# Redesigning a minibinder against a DUF4488 domain-containing protein

The target is a DUF4488 domain-containing protein from Flavobacteriales.

Target sequence: MKKTIYFFTILLITLSSCSSDNDSSLNSKILINPPNWIQGKWLLEGGSAVGESGWSFTNNDFIIILANTEMSQRELFESLLNNGGEVSTSDVSTENSYSVTLNSPQGITVIYSFTKVSNTKITWDRISNSIYNKQ

Starting binder: MSIYTVRKMTIKVYKLLKRIIAAGHPNSIKALKHLAKAIVLYNEIVARGDYGNQKMKRKIMRNLRKAEKLLQ

Nothing here is measured: all structures and outcomes are computed predictions.

Round 1. The binder receives N43→Y + E44→L, both in helix 2. N43 rests on target W55 and W124, while E44 touches target W124 and I127 and forms a salt bridge with R126. The predicted call: far worse, so the starting design remains the baseline. Y43 hydrogen bonds to the target backbone at G54 and I65, and L44 keeps only I127. The rigid aromatic ring may fit poorly beside the tryptophans, although its effect cannot be separated from that of L44.

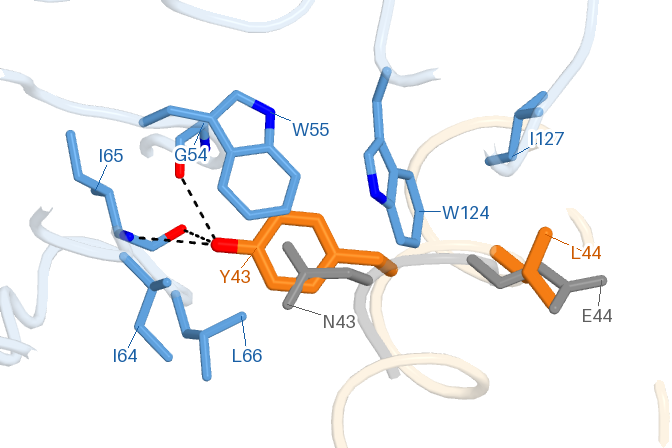
N43→Y + E44→L near target W55, W124 and I127, with old side chains gray, new ones orange and target residues blue. Only one of the repeated predictions is pictured each time, with dashes for its possible hydrogen bonds; the text goes by what most predictions agree on, which may be fewer bonds.

Round 2. Let's talk about I3→R + K33→L + L41→G + E44→I. Binder I3 and L41 graze target A49 and R126 respectively, K33 lies against target G107 and I108, and E44 pairs with R126. The set hurts predicted binding and is dropped. R3 settles on A49, L33 keeps only I108, and I44 touches R126 without a salt bridge. G41 has no lasting contact, and glycine may also destabilize helix 2.

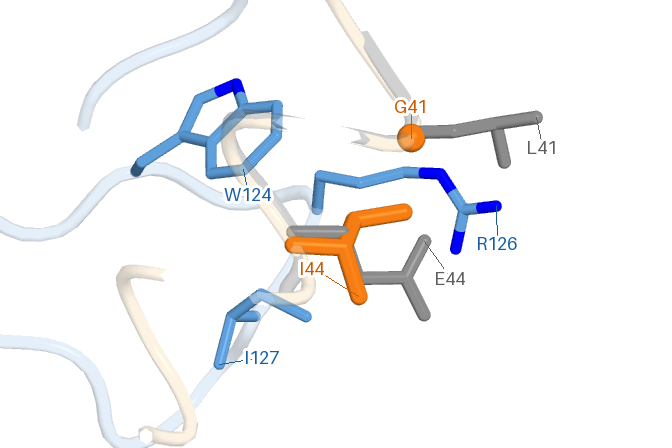
E44→I + L41→G near target W124, R126 and I127.

Round 3. The replacements are R7→M + K15→Y + L17→H + N43→T. In binder helix 1, R7 and K15 have no lasting target contact and L17 meets target M71 and L76; in helix 2, N43 meets target W55 and W124. Where these changes are made, predicted affinity climbs, and all four enter the baseline. The edited positions keep the same partners, while binder V13 gains target M71 and binder I29 gains target Q106. Other contacts are lost, so the interface offers no clear explanation.

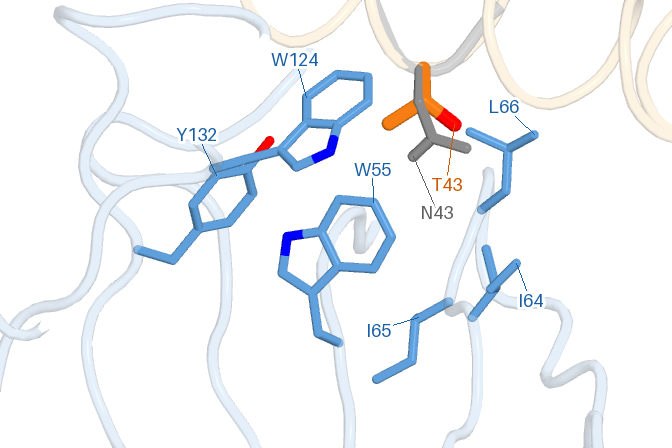
N43→T among target W55, I64, L66 and W124.

Round 4. Next comes G24→L + I39→V + A47→E + R48→K. Binder G24, in a loop, brushes target N83; I39 touches target I64 and M71; A47 and R48 share target I127, with A47 also on W124. Our calculations indicate that the set strongly disfavors complex formation, and it is discarded. L24 rests on N83, V39 adds target L66, E47 trades W124 for target L44 and S130, and K48 nearly leaves I127. A carboxylate among hydrophobic side chains is one plausible cost.

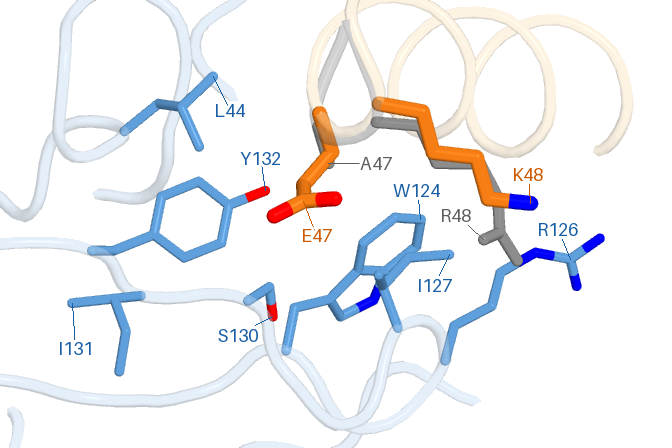
A47→E + R48→K near target L44, W124, I127 and S130.

Round 5. This round makes V6→F + K33→Y + T43→M + A47→M. Binder V6 touches target V50, K33 touches target G107 and I108, and T43 and A47 cover target W55, W124 and I127. The variant is predicted to bind about as well, and the baseline stands. F6 keeps V50, M43 adds target G54 and L66, and M47 reaches target L44 and S130, but Y33 only skims target T109. Gains and losses may cancel.

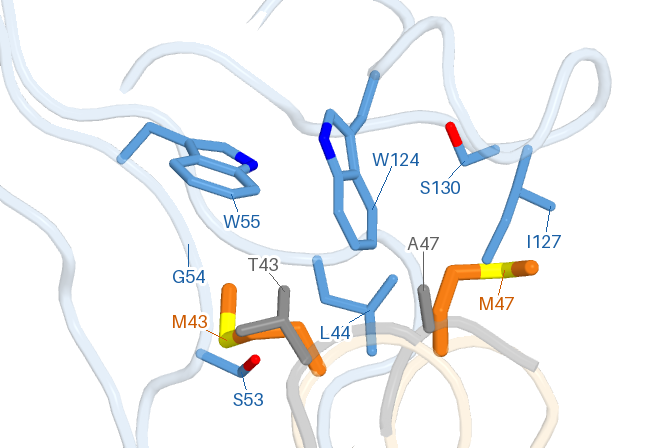
T43→M + A47→M near target L44, W55, W124 and I127.

Round 6. Binder helix 2 receives I29→Q + L32→Y + I39→T + T43→S. On the target, I29 meets L80 and Q106, L32 meets F77, I39 meets I64 and M71, and T43 meets both tryptophans. The predicted call: no difference, and nothing is kept. Q29 hydrogen bonds to target S104 and the E86 backbone, and Y32 spreads onto target L76, L80 and S104. T39 loses M71 and S43 loses W55, perhaps offsetting those additions.

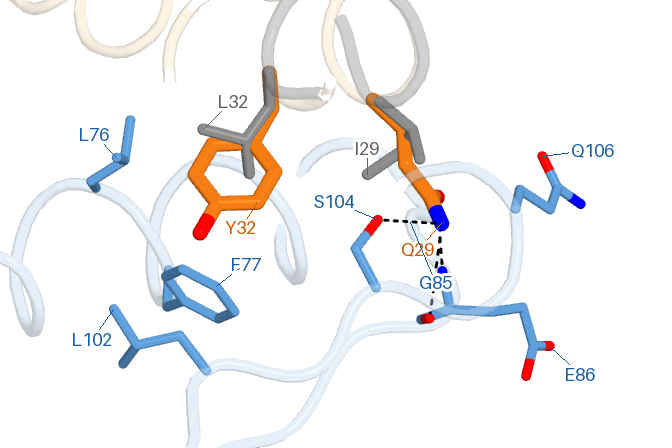
I29→Q + L32→Y near target L76, F77, E86 and S104.

Round 7. Let's talk about I20→L + I21→R + V40→F + Y51→E. Binder I20 and I21 lie along the target helix bearing E75, L76 and L80; V40 meets target Y112, W124 and R126; Y51 hydrogen bonds to the backbone of target A49. The set leaves predicted binding about unchanged and is not adopted. R21 forms a salt bridge with E75 and F40 adds target V110, while L20 and E51 loosen. The new interactions may merely repay the lost ones.

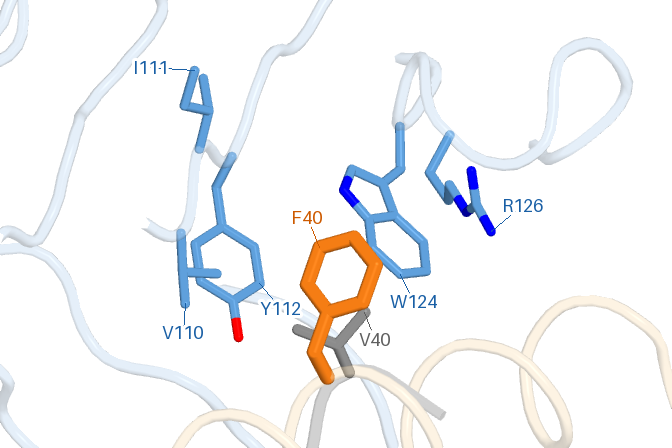
V40→F against target V110, Y112, W124 and R126.

Round 8. The replacements are H17→L + H25→N. Binder H17 touches target M71 and L76, whereas H25, in a binder loop, has no lasting target contact. Where this pair is introduced, predicted affinity slips, so both histidines stay. L17 keeps the same partners and N25 gains none, but binder V13, I20 and K37 each lose a contact. An altered loop could shift the helices, though neither replacement is tested alone.

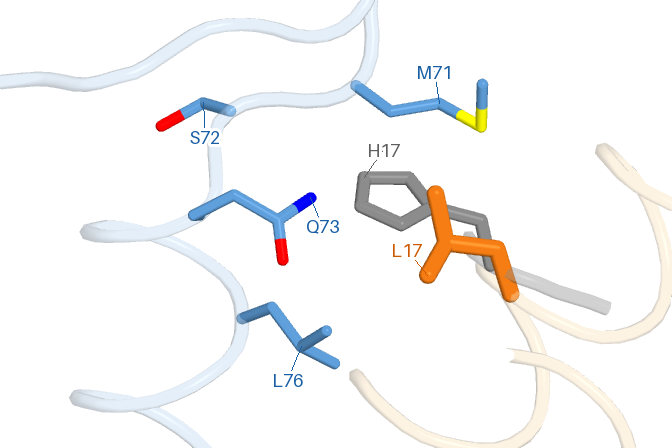
H17→L beside target M71 and L76.

Round 9. Next comes G24→V + T43→L. Binder G24 grazes target N83, and T43 sits on target W55 and W124. Our calculations indicate that the pair is roughly neutral toward complex formation, and the baseline holds. V24 now rests on N83, and L43 adds target I64 and L66. The hydrophobic site around binder position 43 appears to have room for leucine, but extra contact need not mean extra stability.

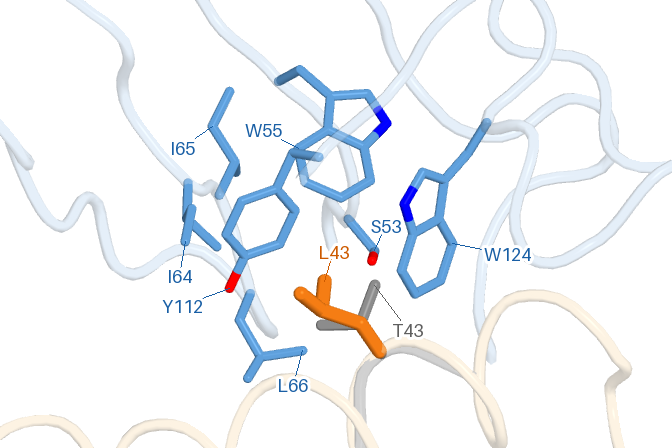
T43→L among target W55, I64, L66 and W124.

Round 10. Binder helix 1 receives L16→E + H17→L. L16 has no lasting target contact, and H17 lies on target M71 and L76. The variant is predicted to bind better and becomes the baseline. E16 makes no steady contact and L17 only brushes L76, but the helix's contacts shift: M7 gains target V50 and A67, and T10 moves from A67 to target L66. Since H17→L also appears in the unfavorable round 8, E16 or the combination may be responsible, perhaps by changing how the helix sits.

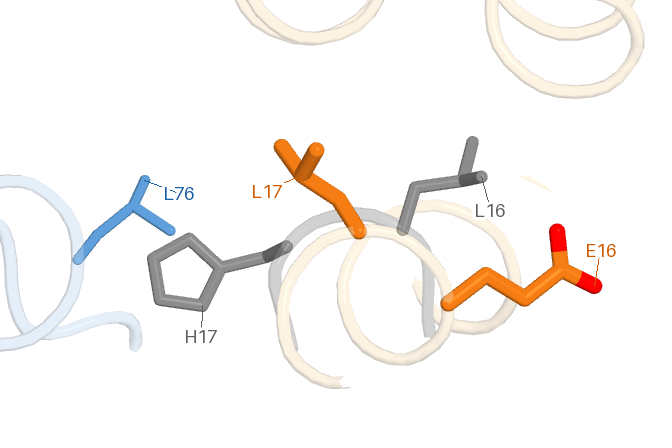
L16→E + H17→L near target L76, with the old binder laid onto the new pose.

Round 11. This round makes I11→R + I29→V + K33→R + A47→P. Binder I11, I29 and K33 touch target L66, L80 and G107 respectively, and A47 touches target W124 and I127. The predicted call: worse, and the set is dropped. R11 exchanges its packing for a hydrogen bond to target T69, V29 moves to target G85 and V87, and R33 adds target I108. P47 keeps its partners, but proline lacks a backbone amide hydrogen and may distort helix 2.

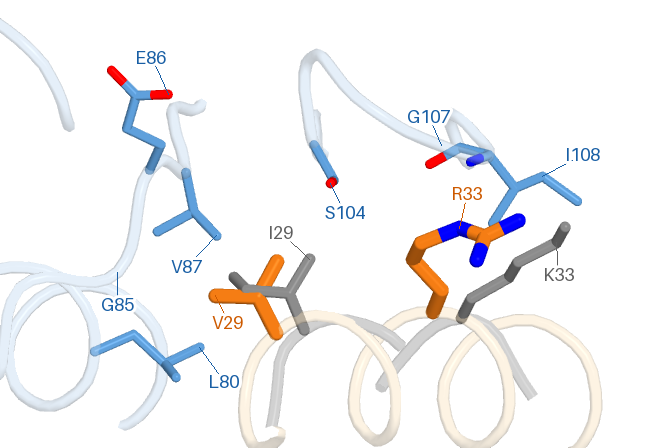
I29→V + K33→R near target L80, V87, G107 and I108.

Round 12. Let's talk about A22→L + V40→I. Binder A22 skims target S79 and N83, and V40 nestles against target Y112, W124 and R126. The pair does not appreciably change predicted binding, so the baseline stays. L22 remains peripheral, I40 adds target V110, and binder A36 loses target I108. As with phenylalanine earlier, the site seems to accept a larger hydrophobic side chain without rewarding it.

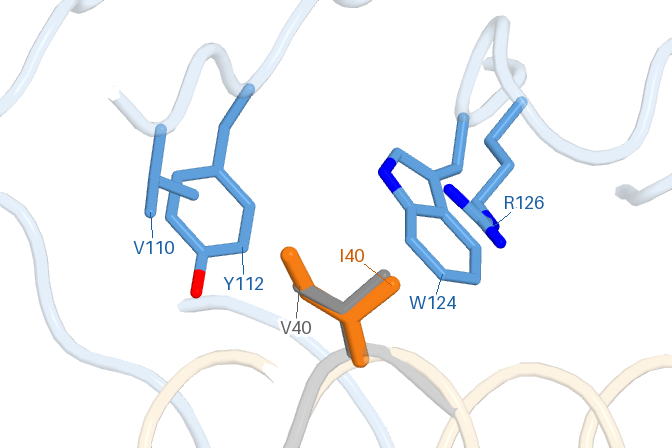
V40→I against target V110, Y112, W124 and R126.

Round 13. The replacements are L17→I + E44→N. Binder L17 lightly touches target L76, while E44 lies on target W124 and I127 and pairs with R126. Where both are made, predicted affinity is preserved, and neither is carried forward. I17 has no lasting contact and N44 keeps only I127, while binder I21 and L32 pick up L76. The salt bridge thus looks dispensable here, which cautions against blaming its loss alone for rounds 1 and 2.

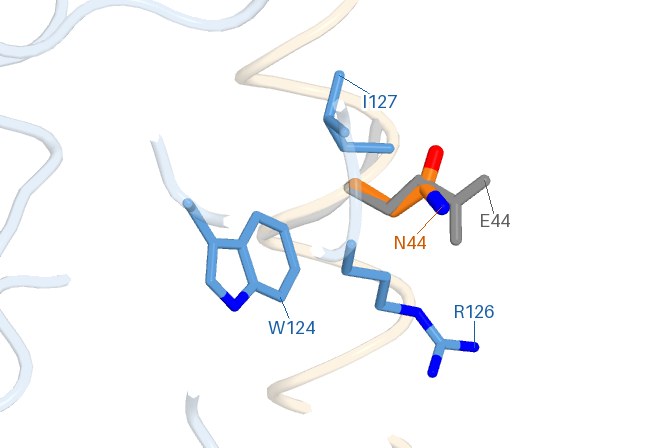
E44→N near target W124, R126 and I127.

Round 14. Next comes T10→I + I29→E. Binder T10 rests on target L66, and I29 on target L80. Our calculations indicate little effect on complex formation, and the baseline is retained. I10 keeps L66, while E29 leaves L80 and hydrogen bonds to target S104 and the E86 backbone, as Q29 does in round 6. Such bonds may only just compensate for the water that the polar groups give up.

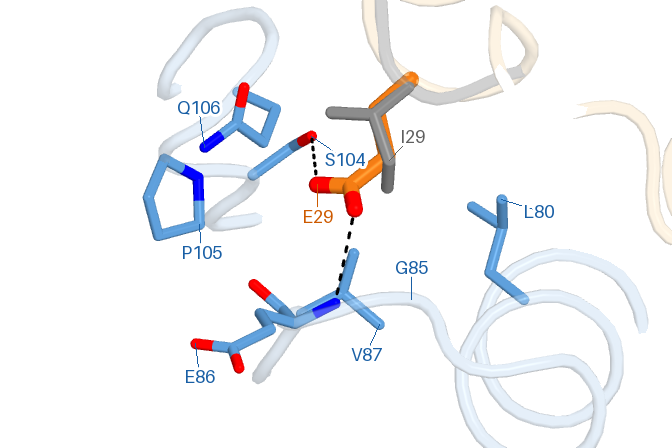
I29→E near target L80, E86, S104 and Q106.

Round 15. This round makes Y15→K + I20→A + S28→T + T43→N. Binder Y15 now touches target T69, I20 has no lasting contact, S28 grazes target L80, and T43 meets target W55 and W124. The variant is expected to bind about as well and is set aside. K15 loses T69, while the other edited positions behave as before. Restoring K15 and N43 costs nothing evident, suggesting that neither Y15 nor T43 is essential in this background.

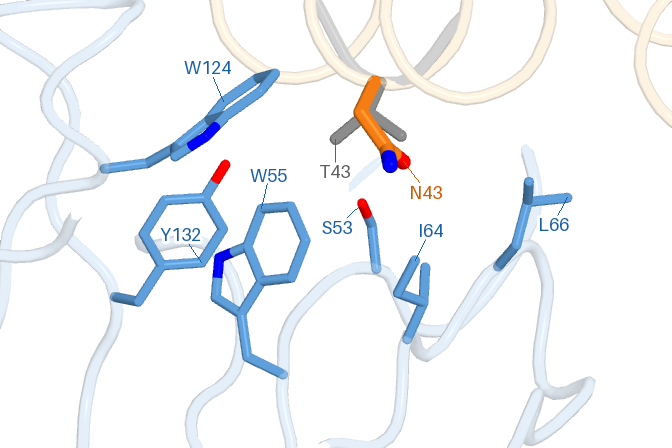
T43→N among target W55, I64, L66 and W124.

Round 16. The binder receives Y15→K + A22→K + V40→I + L41→Y. Y15 touches target T69 and V40 touches target Y112, W124 and R126; A22 just reaches target S79 and N83, as L41 does R126. The predicted call: no difference, so the baseline continues. K15 again loses T69, I40 trades W124 for target V110, and K22 and Y41 stay marginal. Positions 15 and 22 probably tolerate lysine because they lie at the rim of the interface.

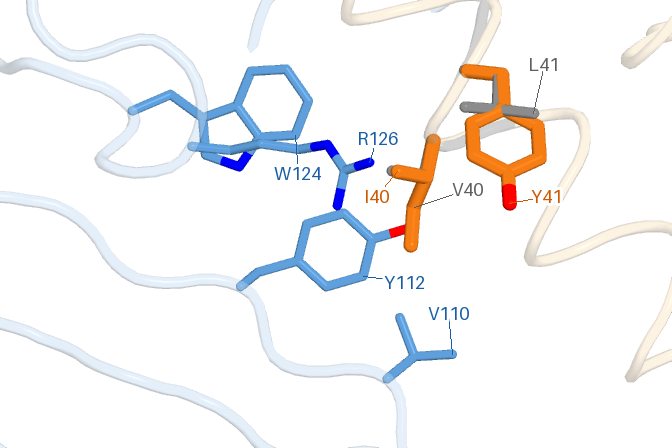
V40→I + L41→Y near target V110, Y112, W124 and R126.

Round 17. Let's talk about Y14→K + Y42→F + T43→V + R48→E. On the target, Y14 covers T69 and M71, Y42 meets L66, T43 meets both tryptophans, and R48 meets I127. The set hurts predicted binding and is rejected. The helix 2 replacements keep their partners, but K14 loses M71 and binder M7 loses target V50 and A67. Removing the ring at position 14 may unseat helix 1, though the charge reversal at 48 could also contribute.

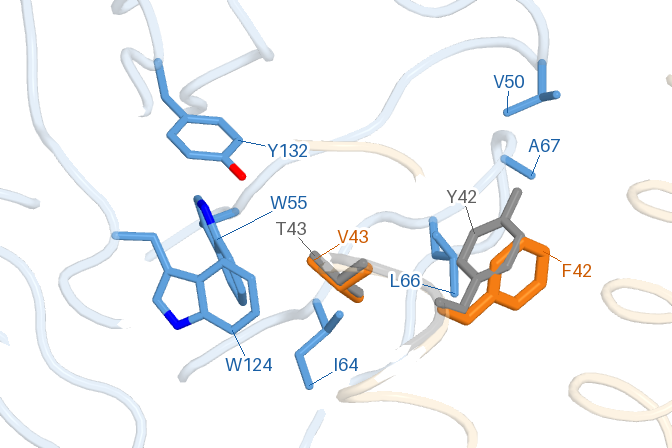
Y42→F + T43→V near target W55, L66 and W124.

Round 18. The replacements are Y14→F + Y42→W + T43→K + R48→Q. As before, binder Y14 lies on target T69 and M71, Y42 on target L66, T43 on target W55 and W124, and R48 on target I127. Where these are made, predicted affinity falls sharply, and the baseline stands. The binder docks differently: F14 takes over W55 and its neighbors, W42 moves to target M71 and L76, K43 hydrogen bonds to the backbone of target E70, and Q48 disengages. The cost of burying lysine beside the tryptophans may drive this rearrangement.

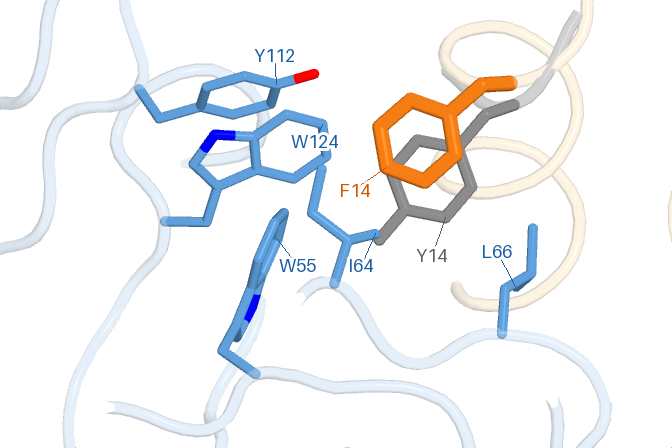
Y14→F near target W55, I64, L66 and Y112, with the old binder laid onto the new pose.

The best design is the baseline from round 10, which carries R7→M + K15→Y + L16→E + N43→T, with position 17 back at leucine. It is predicted to bind far better than the start, and its interface is modelled with confidence.

Final binder: MSIYTVMKMTIKVYYELKRIIAAGHPNSIKALKHLAKAIVLYTEIVARGDYGNQKMKRKIMRNLRKAEKLLQ

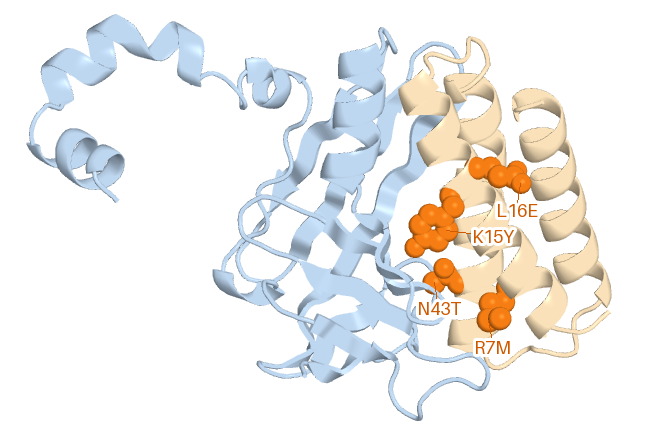
The final complex, with the target pale blue, the binder pale orange and side chains that differ from the start as orange spheres.

The predictions favor two helices presenting a largely hydrophobic face to this target. On binder helix 2, I39 and Y42 cover target I64 and L66, while V40, T43 and A47 cover target W55, Y112, W124 and I127. Position 40 suits hydrophobic side chains of several sizes, 43 accepts several uncharged, nonaromatic ones, and 47 suits alanine or tolerates methionine. Binder L32 meets target F77, and position 29 can be hydrophobic or hydrogen bonding. On helix 1, the favored arrangement puts M7 on target V50 and A67, T10 and I11 on target L66, and the Y14 ring on target T69 and M71, with E16 outside the interface.

The predictions disfavor sets containing tyrosine or lysine at binder position 43, glutamate or proline at 47, or glycine at 41, and every set that replaces Y14, Y42, R48 or H25, although none of these changes is isolated. Added bulk, hydrogen bonds and salt bridges bring no reliable predicted gain, so the safer course is to keep both helices intact and charge away from the target's hydrophobic patch.